An arginine stood at the head of a glycine-rich loop in the target, a bacterial GNAT family acetyltransferase, placing a positive charge beside a run of backbone amides. A 71-residue minibinder was modelled against this site, and a script chose mutations to try, each time on the best design so far, called here the working design. All structures and binding outcomes were computational predictions, and none came from an assay.

Target sequence: MADMLVNLLKLPPLTPLLQDLRRAGVVVRRAAPYEIGRVRRFVERHFTAAWADEISVGYANKPVSVFLAIREGDVLGFAAYECTRRGFFGPTGVEERERGKGIGKALLLAALHGLAEMGYAYGIIGGVGPAEFYASAVGATLIPDSTPGIYADPLSDTDPRDGEAPPR

Starting binder: RRFSSDSESSEDFRRLLRLYREFQQNPGDEELYQELMELFKKLEKEGGDDDELFEMFMQFSRHSFYPYLAR

In silico complex, binder last:
């Protein structure tokens, strides 16, 4: 797993993707601050609790650094930025039943444009498997020696104190 | 869809779905992980703008980086 660098000055156009989605009844927009509970439950249900925790960092940013894809009041997917670290994209996901509709690329580009609006010239996609997907989508290139990168010295997979009553 | 039912790519995509589910149940399996990565790479070459493939890839890549994921 390596990190990838994206030139935010040369992003592909976002508007055509948003227009296609809107014709299908899908809106891509920033999450509102009061929606944090609803968005966390969506992420935990479809992905992981760790991702729900991570995107919560984005609700401390102004504007909120989480985008949602929405149809008729239902959350279909999300993309975060400036959560994991400064200048990082992710995490992101599209619920399984909503895949294949262009939602993922629209969320990616919306979040990368969000990084550009913060003043970054270059953004980082953390911890990528095969480079080809993001290279094709946004012209990203590998960052050498970026494994394990920011994930050095992880906590263990289980806390031996899980299930203990807190001391206070 | 780009992955028709009778092509080698369609058979590879069905294999991807099966392996992807197996990996979600056993995310510490390094051999399975490498097999998935090679299959994602092969399919990207064959149909690199497929939205479903990309969306599966986005989740899979991020899933491997969190220290709290199973294994």
């Amino acid at each position: 797993m390596a990190d990838m660098l994206v030139n935010l000055l040369k992003l592909p156009p976002l508007t055509p993707l948003l227009q296609d989605l809107r014709r299908a009844g899908v809106v891509v927009r920033r999450a509102a601050p009061y929606e944090i509970g609803r968005v966390r439950r969506f992420v935990e249900r479809h992905f992981t609790a760790a991702w729900a925790d991570e995107i919560s960092v984005g609700y401390a940013n102004k504007p909120v650094s989480v985008f949602l894809a929405i149809r008729e009041g239902d959350v279909l997917g999300f993309a975060a930025y400036e959560c994991t670290r400064r200048g990082f994209f992710g995490p992101t996901g599209v619920e399984e039943r909503e895949r294949g509709k262009g939602i993922g690329k629209a969320l990616l580009l919306a979040a990368l444009h969000g990084l550009a609006e913060m003043g970054y010239a270059y953004g980082i996609i953390g911890g990528v498997g095969p480079a080809e997907f993001y290279a094709s989508a946004v012209g990203a290139t590998l960052i050498p020696d970026s494994t394990p990168g920011i994930y050095a010295d992880p906590l263990s997979d289980t806390d031996p104190r899980d299930g203990e009553a807190p001391p206070r | 869809r780009r992955f028709s039912s009778d092509s080698e790519s369609s058979e590879d995509f069905r294999r991807l779905l099966r392996l992807y589910r197996e990996f979600q149940q056993n995310p510490g399996d390094e051999e399975l992980y490498q097999e998935l990565m090679e299959l994602f790479k092969k399919l990207e070459k064959e149909g690199g703008d497929d939205d479903e493939l990309f969306e599966m890839f986005m989740q899979f890549s991020r899933h491997s980086f969190y220290p709290y994921l199973a294994r």

The binder's third helix made most of the starting interface. Its Asp51 and Glu55 hydrogen-bonded to the backbone just beyond target Arg99, while its Phe54 and Phe57 lay against target Phe133 and Tyr134. The second helix covered the target's neighbouring Pro130 and Glu132.

The first candidate was M37L+D51L+E52N, and predicted binding fell steeply. Binder Met37 had rested on target Pro130, Asp51 had bonded to the backbone of target Gly102, and Glu52 had only grazed the same loop. Leucine cannot accept a side-chain hydrogen bond, which made D51L a plausible cause, but no reliable complex emerged and the mutations could not be separated.

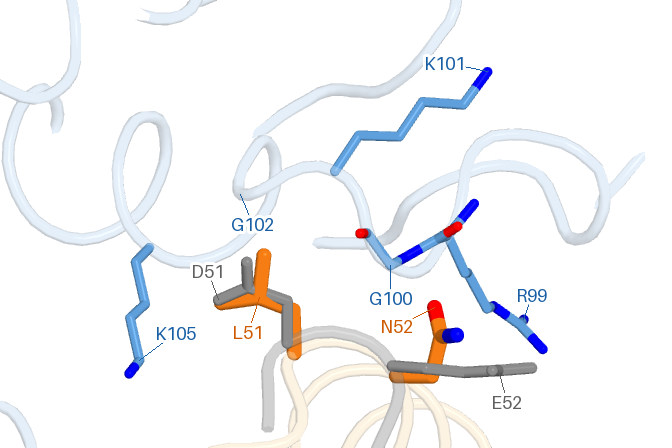
D51L and E52N are overlaid on the earlier pose near target Arg99, Gly100 and Gly102, with old side chains gray, new ones orange and target residues blue. Only one of the repeated predictions is pictured each time, with dashes for its possible hydrogen bonds; the description keeps to bonds found in a majority of the models.

The Y33F+E44D+Y66F candidate was expected to bind far more weakly than the working design. Binder Glu44 had lain along target Glu132 and Phe133 and hydrogen-bonded to Ser136, a reach that aspartate may have lacked. Binder Tyr33, against target Met1, and Tyr66, just touching target Tyr151, each lost a hydroxyl. The candidate could not be placed with confidence, so the cause stayed open.

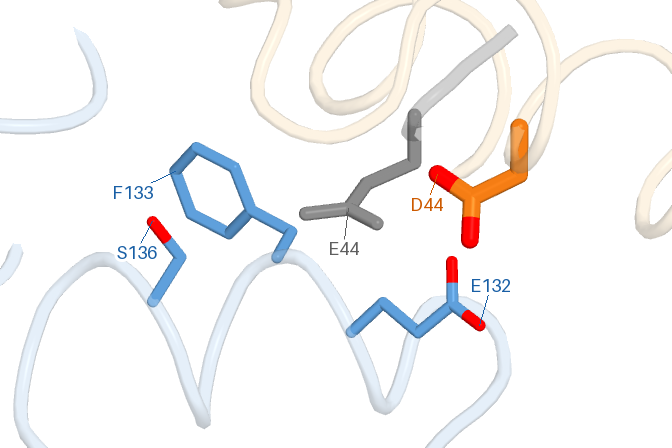
E44D is shown with target Glu132, Phe133 and Ser136.

With Y33H+L69F, recognition of the target was predicted to deteriorate sharply. Binder Tyr33, in the second helix, had met only target Met1, and Leu69, in the binder's tail, had scarcely reached target Thr48. No dependable binding arrangement was found, and these modest contacts did not explain so large a loss.

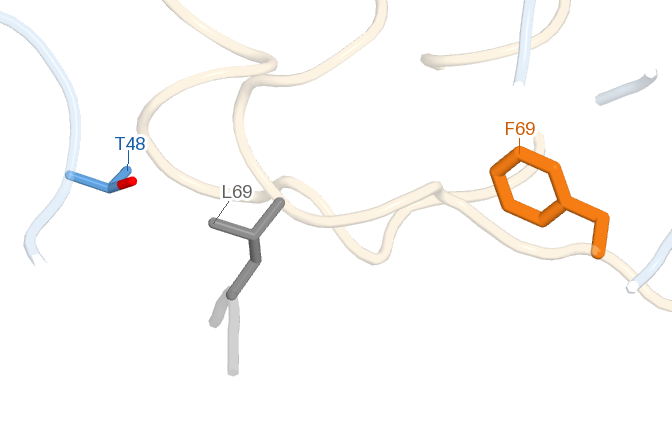
L69F is overlaid on the earlier pose beside target Thr48.

Judged against the working design, E44K+R62F conferred improved predicted binding. In the binder's third helix, Arg62 had formed a salt bridge with target Glu54 and a hydrogen bond with Thr84. Phenylalanine instead settled against target Trp51 and the strand from Phe89 to Thr92, while its backbone bonded to that of target Gly126 and Gly127. Binder Ser64 also gained a hydrogen bond to target Trp51. A flat, nonpolar ring plausibly suited this aromatic surface better than a charge did.

Binder Lys44 kept the contacts of the glutamate it replaced, but now offered an opposite charge to target Glu132. Either mutation could have supplied the gain, and both entered the working design.

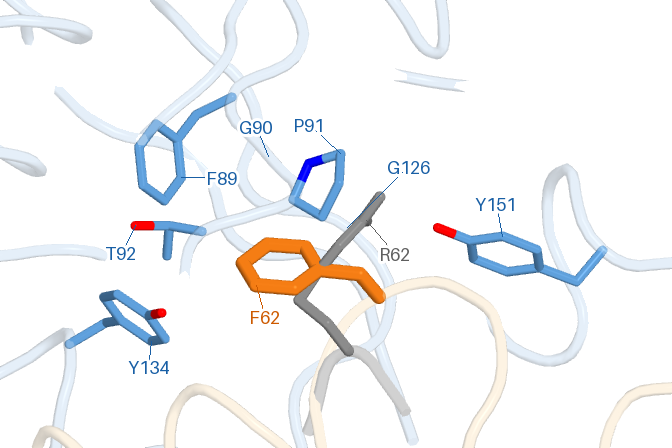
R62F is shown with target Phe89, Gly90, Pro91, Thr92 and Gly126.

For Q24R+F60Y+S64A, the direction of predicted binding was steeply downward. Binder Gln24, in the first helix, had made no lasting contact, and Phe60 had only brushed target Met1 and Gly127. Alanine removed the hydroxyl through which binder Ser64 bonded to target Trp51. That was the most visible cost, although without a trustworthy complex it could not be singled out.

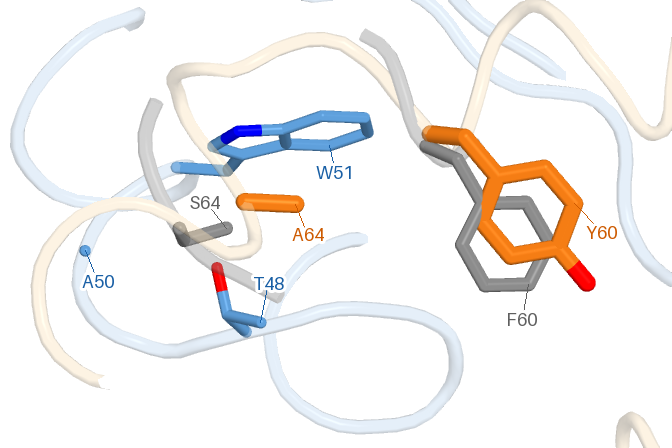
S64A and F60Y are shown with target Thr48, Ala50 and Trp51.

The Y33V+K41M+E55Y candidate was expected to show much weaker binding than the working design. Binder Glu55 had hydrogen-bonded to the backbone of target Gly100, Ile103 and Gly104, where the loop turned into a helix. Amides at the start of a helix form a natural cradle for an anion, and a bulky, neutral tyrosine probably fitted it poorly. The candidate, which had no credible pose, also gave up the salt bridge from binder Lys41 to target Glu132 and the ring that had met target Met1.

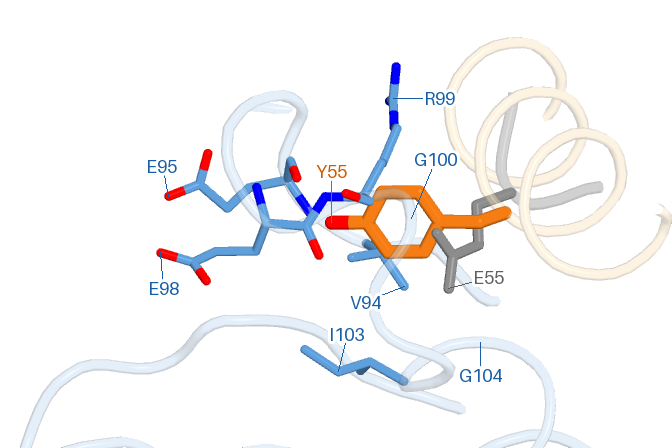
E55Y is overlaid on the earlier pose among target Val94, Arg99, Gly100, Ile103 and Gly104.

When K41E+K44M was made, computed recognition of the target deteriorated. Binder Glu41 still lay on target Pro130, but the former salt bridge with target Glu132 became a close meeting of two negative charges. Binder Met44 stayed against target Glu132 and Phe133 while losing the hydrogen bond to Ser136. Since the packing largely survived, the loss probably came from these polar interactions.

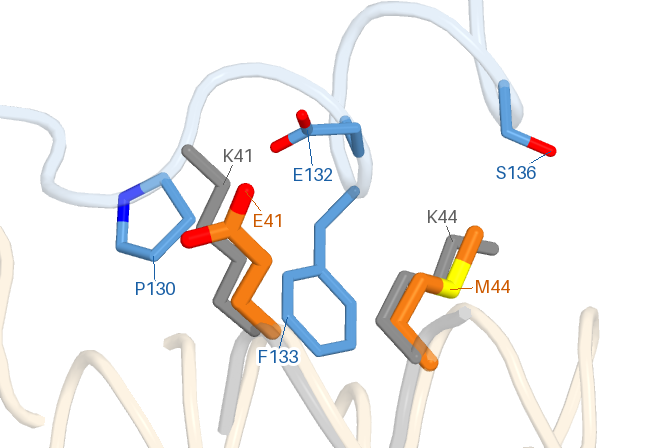
K44M and K41E are shown with target Pro130, Glu132, Phe133 and Ser136.

Compared with the working design, A70K conferred diminished predicted binding. Ala70, in the binder's tail, had lightly touched target Pro154, whereas lysine found no steady partner. Elsewhere, a hydrogen bond from binder Tyr20 to target Arg99 disappeared. These small changes offered no firm explanation.

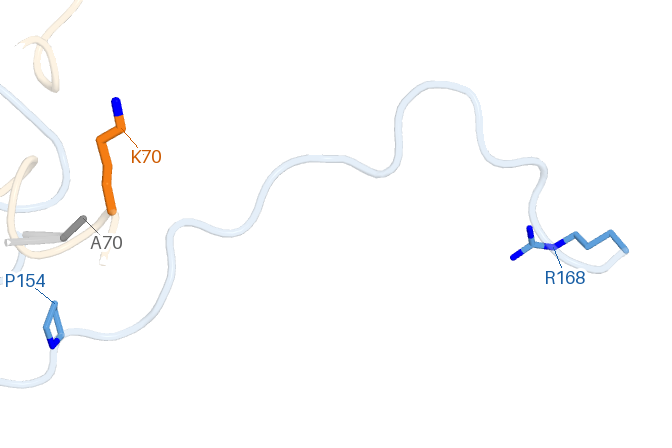
A70K is shown with target Pro154 and Arg168.

K41R+F57Y+M58I sent predicted binding sharply downward. Binder Lys41 had paired with target Glu132, Phe57 had covered target Val128 to Pro130 along with Phe133 and Tyr134, and binder Met58 had reached target Thr92, Gly104 and Tyr134. Arginine kept the charge and tyrosine the ring, but isoleucine exchanged a long, flexible chain for a branched one that may have fitted badly. No reliable structure was available to check that idea.

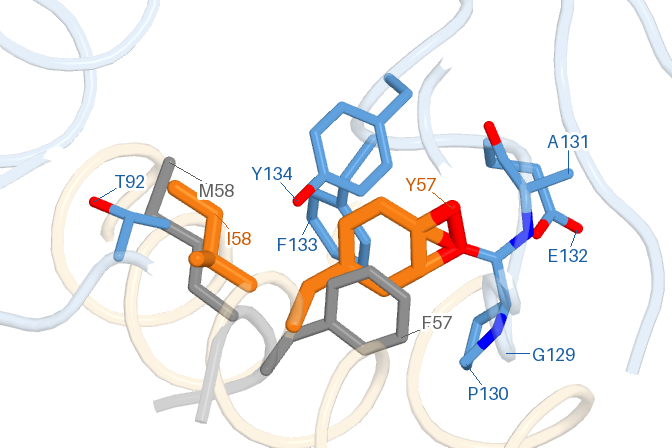
F57Y and M58I are shown with target Thr92, Gly129, Pro130, Phe133 and Tyr134.

The M37Y candidate was expected to bind about on par with the working design. The new ring in the second helix kept methionine's contact with target Pro130 and extended to Gly129. Binder Met56 gained contact with target Arg99, and binder Ser61 bonded to the target's Gly129 backbone. However, binder Tyr20, Phe57 and Phe62 lost links to target Arg99, Val128 and Gly127, respectively. Gains and losses apparently balanced, and the mutation was not kept.

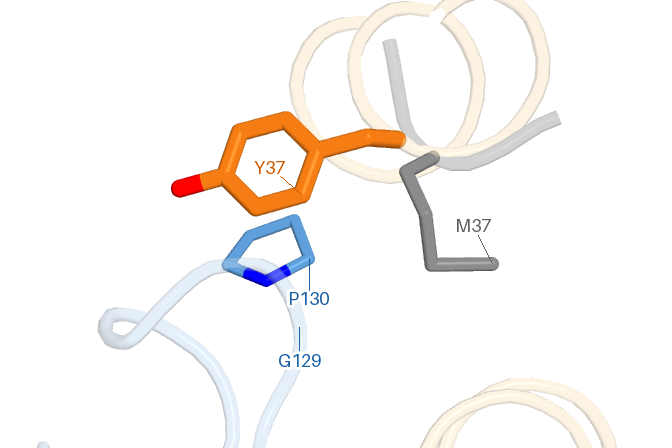
M37Y is shown with target Gly129 and Pro130.

With L69M, recognition was predicted to continue essentially unaltered. Neither side chain at this tail position held a steady contact. The hydrogen bonds from binder Tyr20 to target Arg99 and from binder Phe62 to target Gly127 dropped out again, suggesting that neither carried much weight. The working design retained leucine.

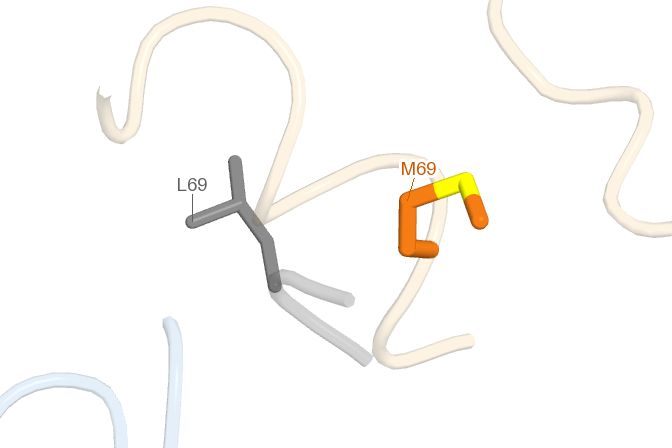
L69M is shown with the old binder overlaid on the new pose and no target residue near enough to draw.

Set against the working design, Y20L+M37W conferred greatly diminished predicted binding. Leucine removed the bond from binder Tyr20 to target Arg99, but that bond had already lapsed without penalty. Tryptophan may have been too large beside target Pro130, even though tyrosine had fitted, or Leu20 may have disturbed the binder's own fold. The modelling gave no convincing complex to distinguish these possibilities.

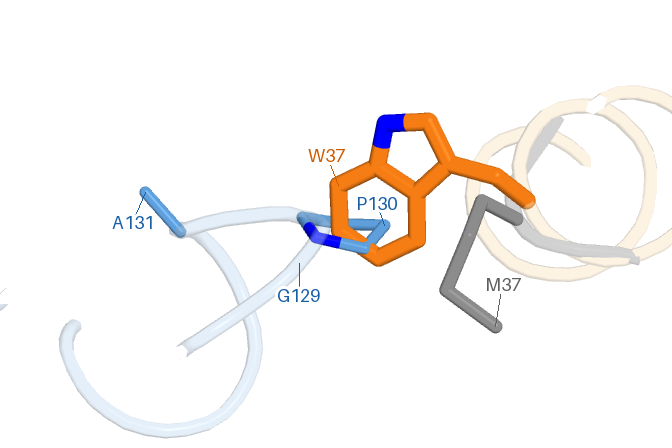
M37W is overlaid on the earlier pose near target Gly129, Pro130 and Ala131.

For F57Y+H63L+A70Q, the direction of predicted binding was upward. Binder Tyr57 kept most of phenylalanine's packing, including that on target Phe133 and Tyr134, and added hydrogen bonds to the backbone of target Gly129 and Pro130. A hydroxyl-bearing ring seemed well matched to a hydrophobic patch rimmed with exposed backbone. Binder Leu63 lay against target Trp51, whereas histidine had met Tyr151, and binder Gln70 traded a faint contact with target Pro154 for one with Asp157.

Binder Glu52 and Met56 also closed on target Arg99, while a few other contacts lapsed, including that of binder Tyr33 with target Met1. All three mutations were carried forward, with none individually credited. Since F57Y was acceptable here, the earlier loss with K41R+F57Y+M58I more likely arose from its companions or from that combination.

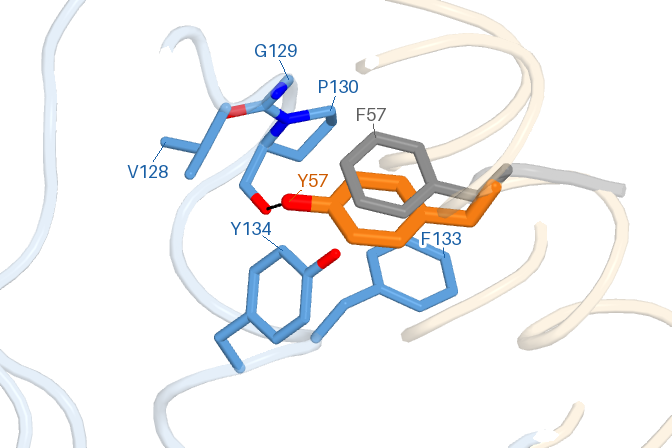
F57Y is shown with target Val128, Gly129, Pro130, Phe133 and Tyr134.

The Q59E candidate was expected to show stronger binding than the working design. In the binder's third helix, Gln59 had rested against target Phe47 and Trp51 and hydrogen-bonded to Arg99. Glutamate, nearly identical in shape, preserved the packing and turned that bond into a salt bridge. Binder Tyr33 also regained target Met1. The added charge was the likely source of the gain, and Q59E joined the working design.

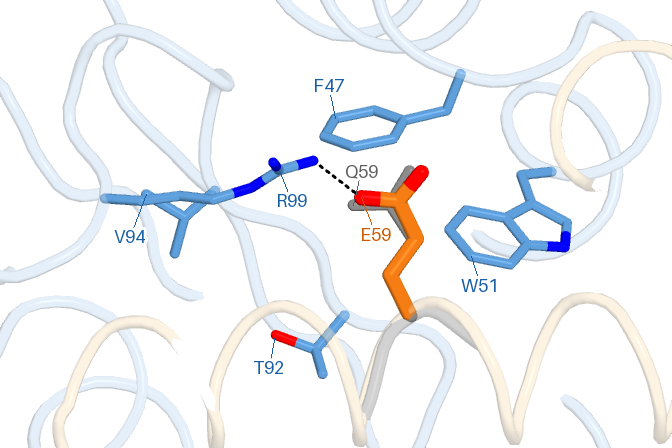
Q59E is shown with target Phe47, Trp51 and Arg99.

Once E55D was made, computed recognition continued much as before. The shorter acid still met target Val94 and Arg99 and bonded to the backbone of Gly100 and Gly104. It no longer bonded to target Ile103, and binder Asp51 lost its bond to target Gly102. Having a carboxylate in the cradle appeared to matter more than its exact reach. The working design kept glutamate.

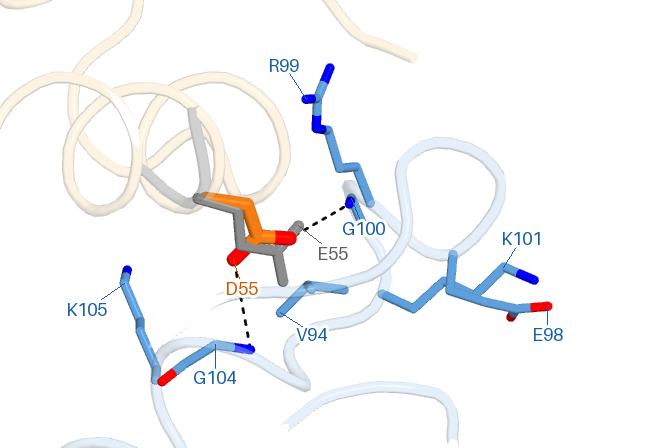
E55D is shown with target Val94, Arg99, Gly100 and Gly104.

Relative to the working design, M56K conferred far weaker predicted binding. Binder Met56 had lain against target Arg99, so lysine would have brought a positive charge beside another, and might also have competed for the nearby acids of the third helix. The single mutation fixed the position responsible, but repulsion remained an inference because the candidate could not be reliably placed.

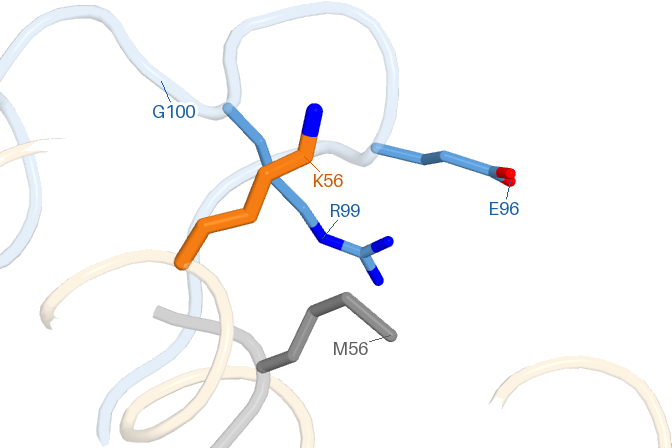
M56K is overlaid on the earlier pose near target Glu96, Arg99 and Gly100.

Y33N+F62Y moved predicted binding downward. Binder Asn33 lost contact with target Met1. Binder Tyr62 remained against target Trp51, Gly90 and Pro91 but left Phe89 and Thr92, perhaps because its hydroxyl prevented the ring from seating as fully. Other contacts shifted too, with binder Phe65 leaving target Ile150 and meeting Met1. Either mutation could have contributed, and neither was retained.

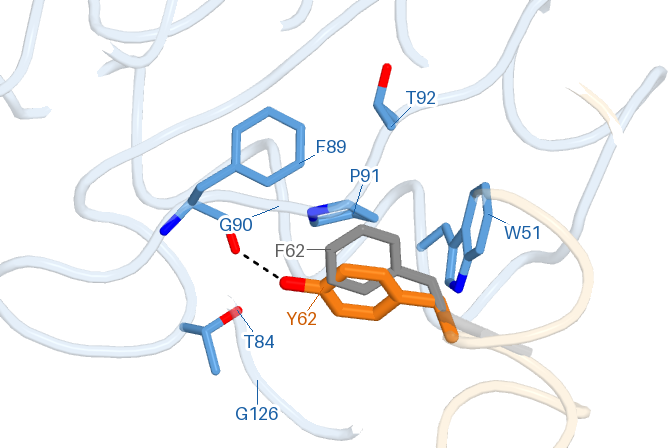
F62Y is shown with target Trp51, Phe89, Gly90, Pro91 and Thr92.

The best design overall therefore carried E44K+F57Y+Q59E+R62F+H63L+A70Q. It was predicted to bind far better than the starting binder, and its interface was modelled with confidence.

Final binder: RRFSSDSESSEDFRRLLRLYREFQQNPGDEELYQELMELFKKLKKEGGDDDELFEMYMEFSFLSFYPYLQR

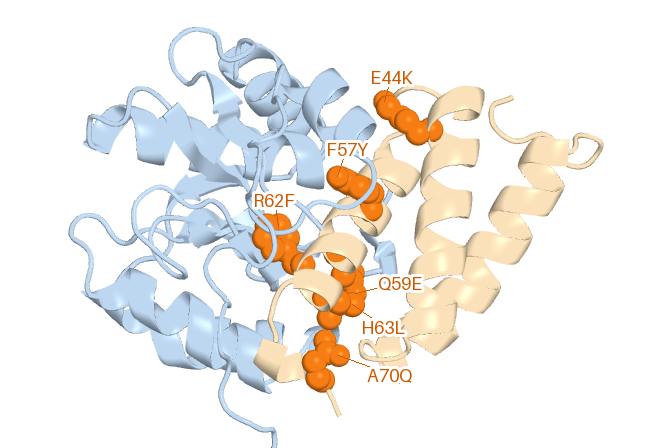
The whole final complex is shown with the target pale blue, the binder pale orange and the side chains that differ from the start as orange spheres.

The predictions favored a third helix that presented acids to the target's arginine and glycine-rich loop: glutamate or aspartate at binder position 55 for the backbone amides, Asp51 alongside it, and Glu59 for target Arg99. They also favored aromatic rings on the adjoining surfaces, with binder Phe54 and Tyr57 on target Phe133 and Tyr134, Met58 packed nearby, and binder Phe62 and Leu63 on target Trp51. In the second helix, lysines at 41 and 44 suited the neighbourhood of target Glu132. Several of these preferences rested on grouped mutations, and that for binder Phe54 on contacts alone.

Binder position 37 tolerated tyrosine and position 69 methionine. The clearest things to avoid were lysine at binder position 56, beside target Arg99, and, less severely, lysine at 70. More tentatively, the predictions argued against an acid at binder position 41, neutral replacements at 51 or 55, branching at 58, a hydroxyl on the ring at 62, and the replacement of Tyr33.